# Side-chain swaps in a nanobody against a putative pre-16S rRNA nuclease

The target is a putative pre-16S rRNA nuclease from Verrucomicrobiota.

Target sequence: MRILALDHGTKRIGVATSDELRMMAHPLEYIDAEPFAGVLDRIRVLVREKEVGQIIVGMPRRMDGSYGEAAARTKEFVNVLREAIPLPIRTWDERLTSVAANRALNEGGVKRGDRKERVDAMAAAILLQSYLDSLGPE

The site spans strand, loop and helical surfaces of the nuclease, and the binder is a 118-residue nanobody (VHH).

Starting binder sequence: QVQLVESGGGLVQAGGSLRLSCVVSGSISSSDDMGWYRQAPGKQRELVAAIYSDGSTNYVDSVKGRFTISKDNAKKTVYLQMNSLKPEDTADYFCNLWRANNPSADVWGQGTQVTVSS

Predicted structure:
């Protein structure tokens, strides 16, 4: 079963999925963060359609490595998600994924008008790939 | 090495209760997460309940209000209290440990059978 990654933001939630073998992360889409019922509905659809067996949610850190307001909002999101979705829902370190996503998009020549949407999905994919790489072949 | 040993399964009549135990041998981190899965004949393995390092939990809808997951860190034990059991709860029940720092070291128990007769 695939892994779904969510990069939680106040306006948008970036989404990425793994392949069935959990080797490669793919950016998928973003979800508007409001209304929240729409977030849950979309996640349920993705879980079913992609045959998702696990969800990871990025846990943001400040530049000094501490957790702040963004982490608190993400924790609230995770708690609500755990109440609504009967899958393992784990958190994963999200240091600088938005910076890395923007760098990758700039190097790829993505148009400025499309960047916000692609940044969210790419950040989720970078997060997910970091998690998949930690699984190791051993 | 870490091993998980489940116990507490058995035969019970509908409406009855069982308490499953999962004892962890070896070292575990306070940041590790644990859960119970089940697999009925001809079905895929599904999550029943999870307990996370911060104490939060989640459950599959069919067991909400009837099952409670808990842990005892001193005994390195995770419990699943199963009340108001139904025949559709019949399955092999498996304990699982998710490593916080190395997901490839996730560990499964051998399982314990629960049979609920009508």
């Amino acid at each position: 079963m695939r892994i779904l990654a969510l990069d939680h933001g106040t306006k948008r939630i970036g989404v990425a999925t793994s392949d069935e073998l959990r080797m490669m992360a793919h950016p998928l889409e973003y979800i508007d963060a409001e209304p929240f019922a729409g977030v849950l509905d979309r996640i349920r659809v993705l879980v079913r359609e992609k045959e998702v067996g696990q969800i990871i949610v990025g846990m943001p850190r400040r530049m000094d490595g501490s957790y702040g307001e963004a982490a608190a909002r993400t924790k609230e999101f995770v708690n609500v998600l755990r109440e609504a979705i009967p899958l393992p829902i784990r958190t994963w370190d999200e240091r600088l994924t938005s910076v890395a996503a923007n760098r990758a998009l700039n190097e790829g020549g993505v148009k400025r008008g499309d960047r916000k949407e692609r940044v969210d999905a790419m950040a989720a994919a970078i997060l997910l790939q970091s998690y998949l790489d930690s699984l190791g072949p051993e | 090495q870490v091993q998980l040993v489940e116990s507490g399964g058995g035969l019970v009549q509908a409406g009855g209760s069982l308490r499953l135990s999962c004892v962890v041998s070896g070292s575990i981190s306070s940041s590790d997460d644990m859960g119970w899965y089940r697999q009925a004949p001809g079905k895929q393995r599904e999550l029943v309940a999870a307990i996370y390092s911060d104490g939060s939990t989640n459950y599959v809808d069919s067991v909400k209000g009837r099952f409670t997951i808990s842990k005892d860190n001193a005994k390195k034990t995770v419990y699943l209290q199963m009340n108001s059991l139904k025949p559709e709860d019949t399955a092999d029940y498996f304990c699982n440990l998710w490593r916080a720092n190395n997901p490839s070291a996730d560990v499964w128990g051998q399982g314990t059978q629960v049979t609920v007769s009508s």

Target residues at the site include I89, R90 and W92 in a strand, I85 to P88 in a loop, and R82, Y131, S134 and L135 in helices. Numbering is sequential along each chain, not by an antibody scheme, and residues belong to the binder unless assigned to the target. All structures and effects are computed, not measured, and each comparison rests on how a model rates the predicted interface.

Each design is made from the current lead, initially the starting binder, and compared with it.

## The binder loops along the target strand and C-terminal helix

The first design is D33E/S56G/N102S/S104E. Beforehand, D33 forms a salt bridge with target R90, S56 hydrogen-bonds to target R82, N102 grazes target S134, and S104 rests on target L135. Set against the current lead, the variant has far inferior predicted binding. It cannot be placed reliably on the target. Disturbed contacts with the arginines may contribute, but no swap is isolated.

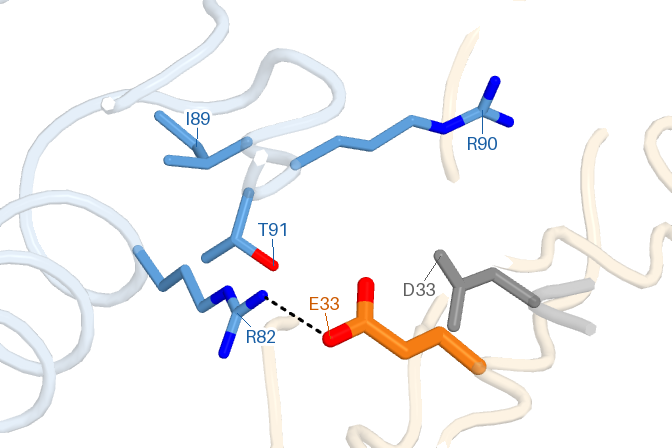
D33E is shown near target R82, I89, R90 and T91, with the old side chain gray, the new one orange and target residues blue. These views use one predicted model apiece and draw its polar contacts as dashes; the text counts only contacts that most of the models share.

D106E lengthens a CDR3 acid that has no steady target contact. It likely wins on predicted binding and becomes the current lead. E106 just reaches target Q54 and R90, while contacts lapse between D54 and target K75, the R99 backbone and target R90, and P103 and target L135. The extra methylene may bring the charge nearer the arginine, although these contacts do not fully explain the gain.

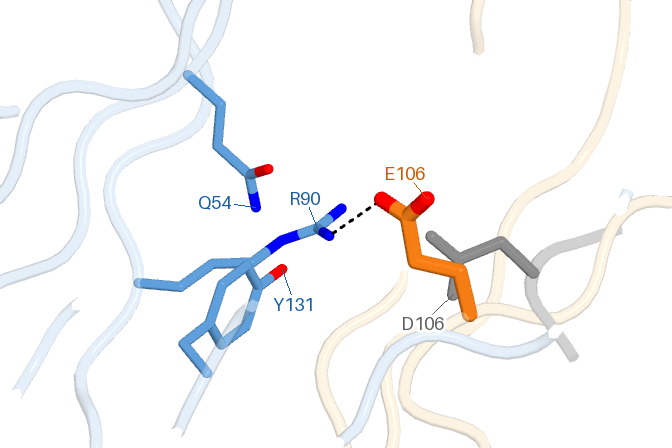
D106E is shown with target Q54, R90 and Y131.

W98Y replaces a CDR3 indole lying against target R90 and Y131. The swap improves modelled binding and is carried forward. Y98 still packs against target R90 and now hydrogen-bonds to target Y131, suggesting that a smaller ring with a hydroxyl suits this partly polar surface.

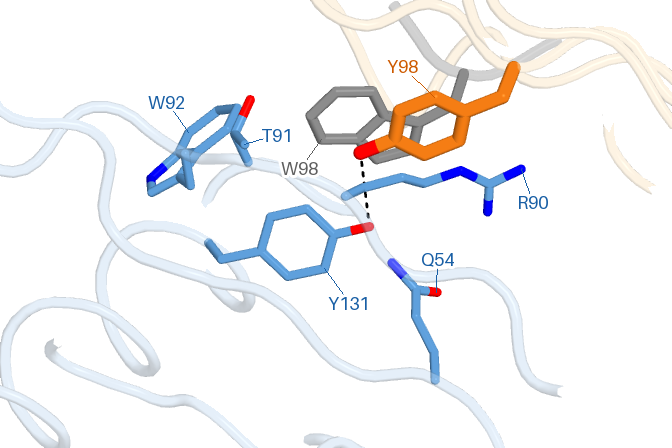
W98Y is shown with target Q54, R90, T91, W92 and Y131.

N101G removes a CDR3 side chain that makes no persistent contact. Predicted binding worsens greatly, and the current lead stays. G101 brushes target W92 and D93, and the interface rearranges. Y37 meets target P88, N96 hydrogen-bonds to target R90, and Y98 packs against target Y131. However, D33 loses its salt bridge, N58 its bond to the target I85 backbone, and V60 its contact with target P86. A more flexible loop may permit a shift that costs more than it gains.

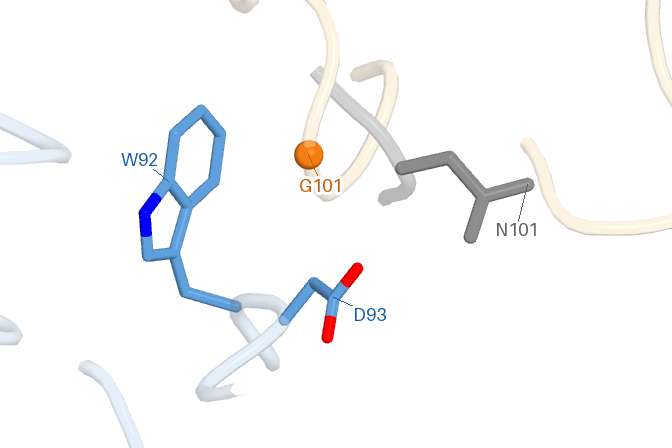
N101G is shown with target W92 and D93, the old binder laid onto the new pose.

S31I/N101G/S104T/A105V changes one CDR1 and three CDR3 residues, of which only S104 has a steady contact, with target L135. Following these swaps, the complex is predicted to be more stable, and all four enter the current lead. T104 packs against target S134 and L135 and hydrogen-bonds to target S134, both backbone to backbone and through a side chain. G101 skims target W92 and S134, while I31 and V105 make no lasting contact.

Elsewhere, L47 gains packing with target P86, Y98 gains it with target Y131, and N96 bonds to target R90, while P103 leaves target W92 and Y131. Anchoring by T104 plausibly helps, but the credit cannot be assigned to one swap. N101G, unfavorable alone, is accommodated in this combination.

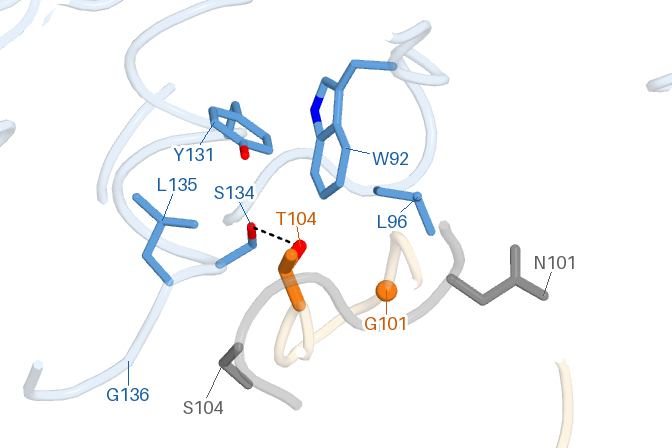
S104T and N101G are shown with target W92, L96, Y131, S134, L135 and G136.

## CDR1 and CDR2 around target R82 and R90

Y52S shrinks a CDR2 residue that packs against target R82 and I89 and hydrogen-bonds to the latter's backbone. The variant is predicted to bind much less tightly than the current lead and is dropped. No dependable pose emerges. Serine keeps a hydroxyl but probably lacks both the reach and the packing surface of the ring.

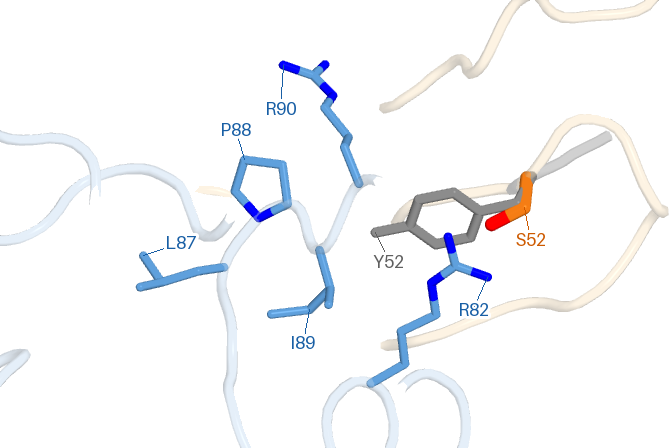
Y52S is laid onto the earlier design's pose, beside target R82, L87, P88, I89 and R90.

D33E, now alone, extends the CDR1 acid paired with target R90. The modelled complex is less stable, so D33 stays. E33 keeps the salt bridge, but L47 parts from target P86 and N96 loses its bond to target R90. Fitting the longer acid may displace neighboring contacts, so charge alone appears insufficient here.

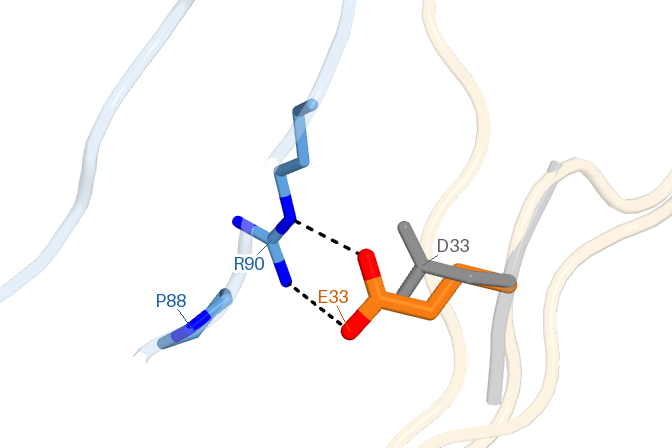
D33E is shown with target P88 and R90.

Y52F/S56H/N58R/P103L alters three CDR2 residues that contact target R82, plus a proline that grazes target S134. Y52 also bonds to the target backbone at I89, and N58 does so at target I85 and L87. Compared with the current lead, computed binding is far inferior, and the design is set aside. Its placement is uncertain. Removing the tyrosine hydroxyl and putting arginine beside target R82 are both plausible costs.

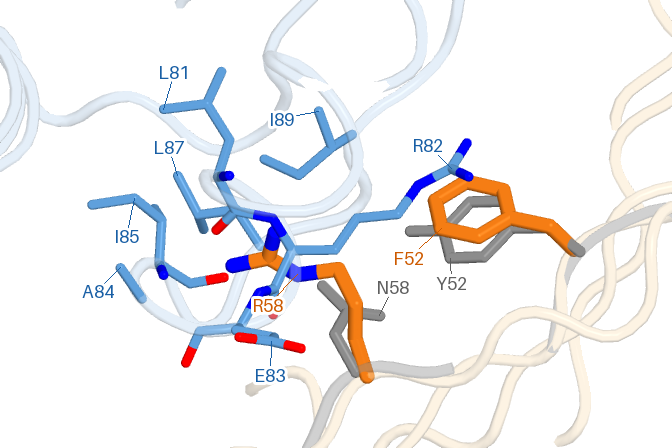
Y52F and N58R are laid onto the earlier design's pose, beside target L81, R82, E83, A84, I85, L87 and I89.

D33W puts an indole in place of the acid that pairs with target R90. It likely loses on predicted binding by a wide margin, leaving the current lead unchanged. The model settles on no clear arrangement. Tryptophan cannot form the salt bridge, and its bulk may crowd the site.

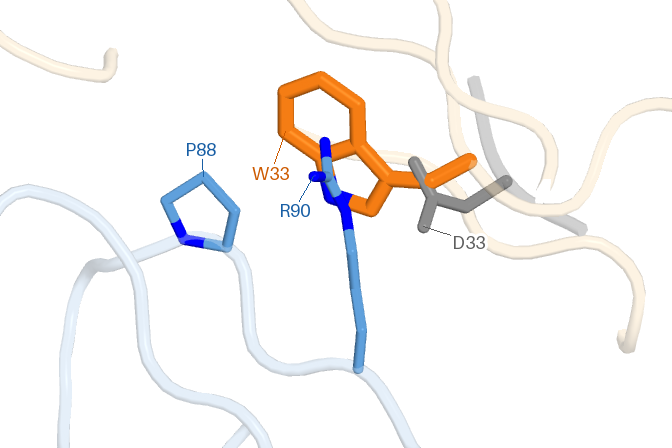
D33W is shown with target P88 and R90.

D33N/Y52E/N58V/N96A replaces two polar partners of target R90 and the two CDR2 residues that bond to the target backbone. The combination severely impairs predicted binding and is not kept. With no trustworthy pose, the swaps cannot be weighed separately, but together they remove much of the chemistry used along the target's loop and strand.

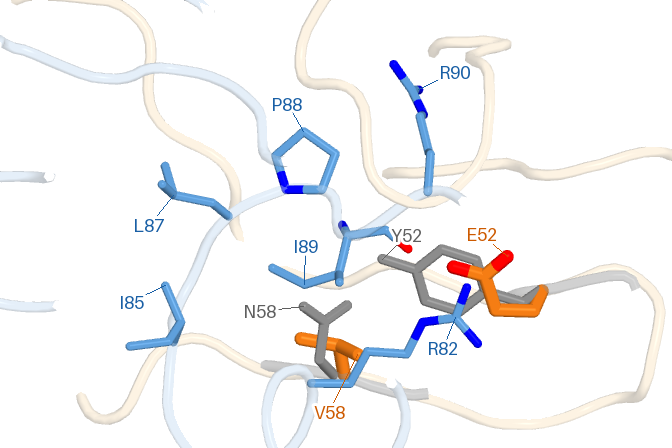
Y52E and N58V are laid onto the earlier design's pose, beside target R82, I85, L87, P88, I89 and R90.

The next design is D33N/S56V/A100N/G101S. In the current lead, D33 pairs with target R90, S56 bonds to target R82, A100 rests on target W92, and G101 lightly meets target W92 and S134. Computed binding worsens sharply, and none of the swaps is retained. New contacts cannot be assigned reliably. Losing the D33 charge and the S56 hydroxyl could be responsible, as could larger side chains in CDR3.

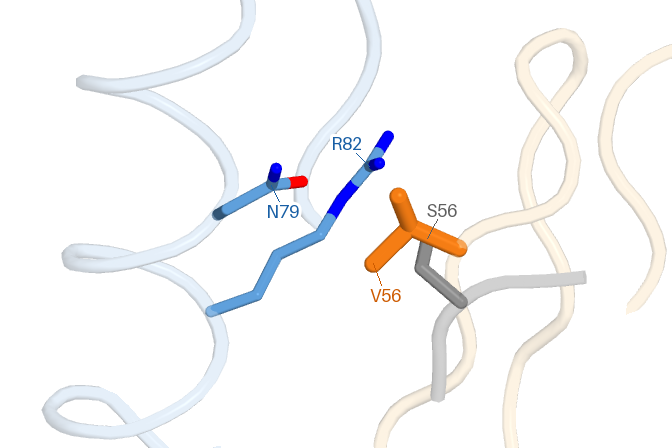
S56V is shown with target N79 and R82.

## CDR3 and CDR2 on the two flanks of the site

P103K replaces a CDR3 proline in marginal contact with target S134. The variant is expected to bind about as tightly as the current lead, which keeps P103. K103 lies against target E138, the last residue of that chain, where a contact may be too mobile or exposed to add much.

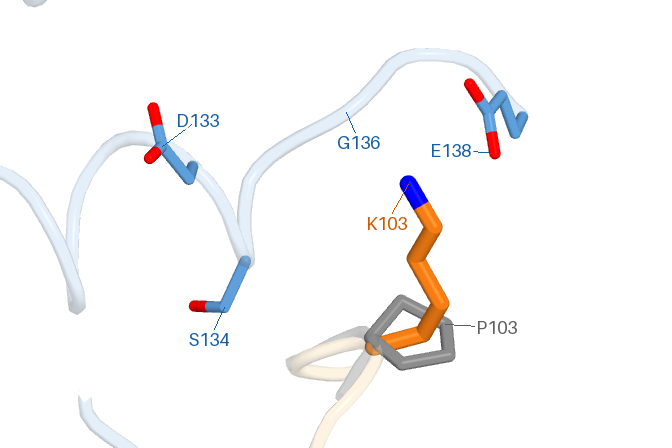
P103K is shown with target D133, S134, G136 and E138.

N58W enlarges the CDR2 residue that rests on target R82 and bonds to the backbone of target I85 and L87. Following the swap, the predicted complex is much less stable, and N58 stays. No convincing pose is found. An indole probably cannot reproduce the small amide's hydrogen bonds so close to the target loop.

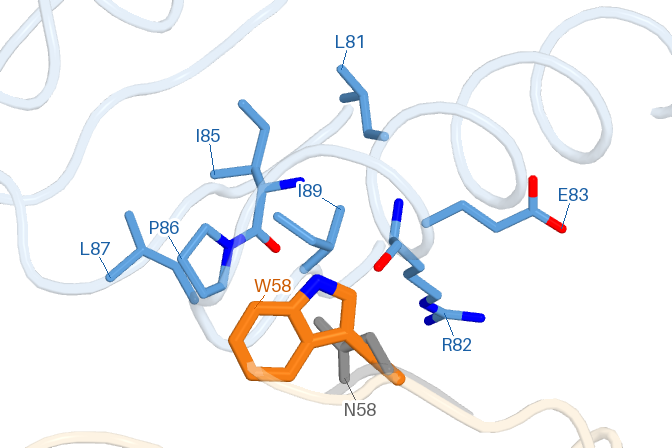
N58W is laid onto the earlier design's pose, beside target L81, R82, E83, I85, P86, L87 and I89.

Y52L/Y98R/G101D/P103K involves both flanks. Beforehand, Y52 contacts target R82 and I89, Y98 packs against target R90 and Y131, and G101 and P103 brush target S134, with G101 also grazing target W92. Set against the current lead, the variant is far inferior in modelled binding and is discarded. Its position on the target is unresolved. Since P103K alone changes little, the other swaps are likelier causes, perhaps through lost aromatic packing or repulsion between R98 and target R90.

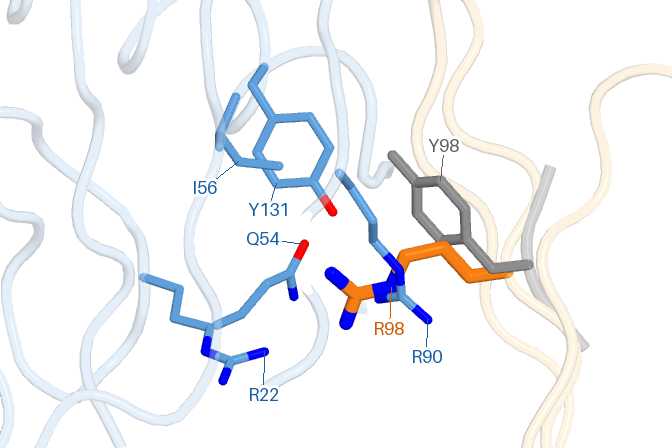
Y98R is laid onto the earlier design's pose, beside target R22, Q54, I56, R90 and Y131.

T104P replaces the threonine that hydrogen-bonds to target S134 and packs against target S134 and L135. Against the current lead, it likely loses heavily on predicted binding and is not adopted. P104 packs against target Y131, S134 and L135, but the hydrogen bonds disappear and A100 leaves target W92. Proline has neither a backbone NH nor a hydroxyl, and packing apparently cannot compensate.

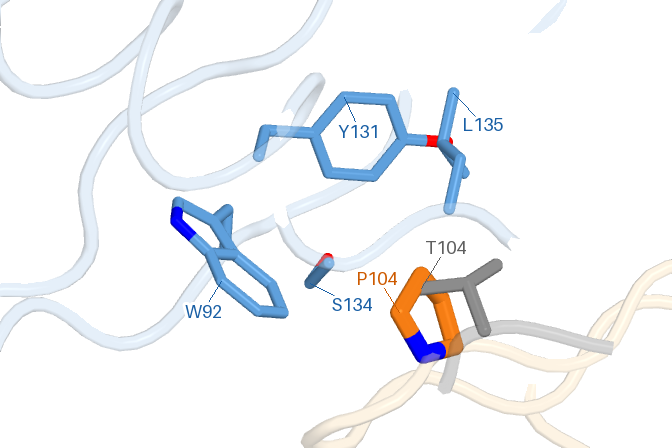
T104P is shown with target W92, Y131, S134 and L135.

## The interface as a whole

The best design overall carries S31I/W98Y/N101G/S104T/A105V/D106E. It is predicted to bind far better than the starting binder, and its interface is modelled with confidence.

Final binder sequence: QVQLVESGGGLVQAGGSLRLSCVVSGSISSIDDMGWYRQAPGKQRELVAAIYSDGSTNYVDSVKGRFTISKDNAKKTVYLQMNSLKPEDTADYFCNLYRAGNPTVEVWGQGTQVTVSS

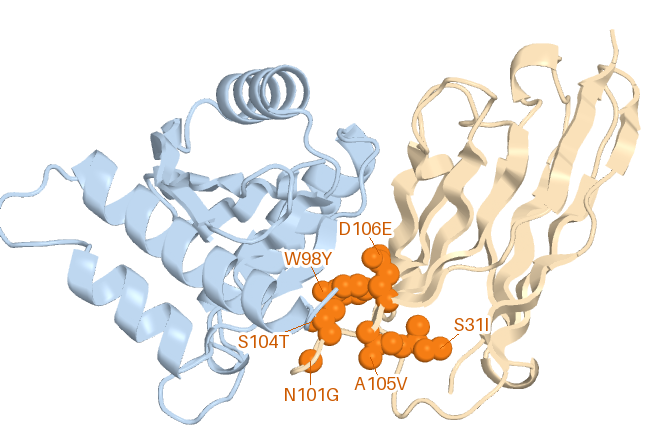
The whole final complex is shown with the target pale blue, the binder pale orange and side chains that differ from the start as orange spheres.

Around target R90, the predictions favor acids of particular lengths: aspartate at binder position 33 and glutamate at 106, both forming salt bridges in the final model. N96 adds a hydrogen bond, and tyrosine is preferred to tryptophan at 98, against target R90 and Y131.

Near target R82 and the following loop and strand, they favor keeping the aromatic Y52 and the compact amide N58, both bonded to the target backbone. D54 and S56 supply polar partners for target R82, while framework L47 and V60 cover target P86. At target S134 and L135, the favored design has the small, hydrogen-bonding T104, and neighboring position 103 tolerates lysine.

The predictions argue against lengthening D33 or replacing it with a bulky neutral ring, shrinking Y52 to serine, placing tryptophan at 58 or putting proline at 104. Glycine at 101 is disfavored as a lone swap and is best kept with the swaps that accompany it in the final design.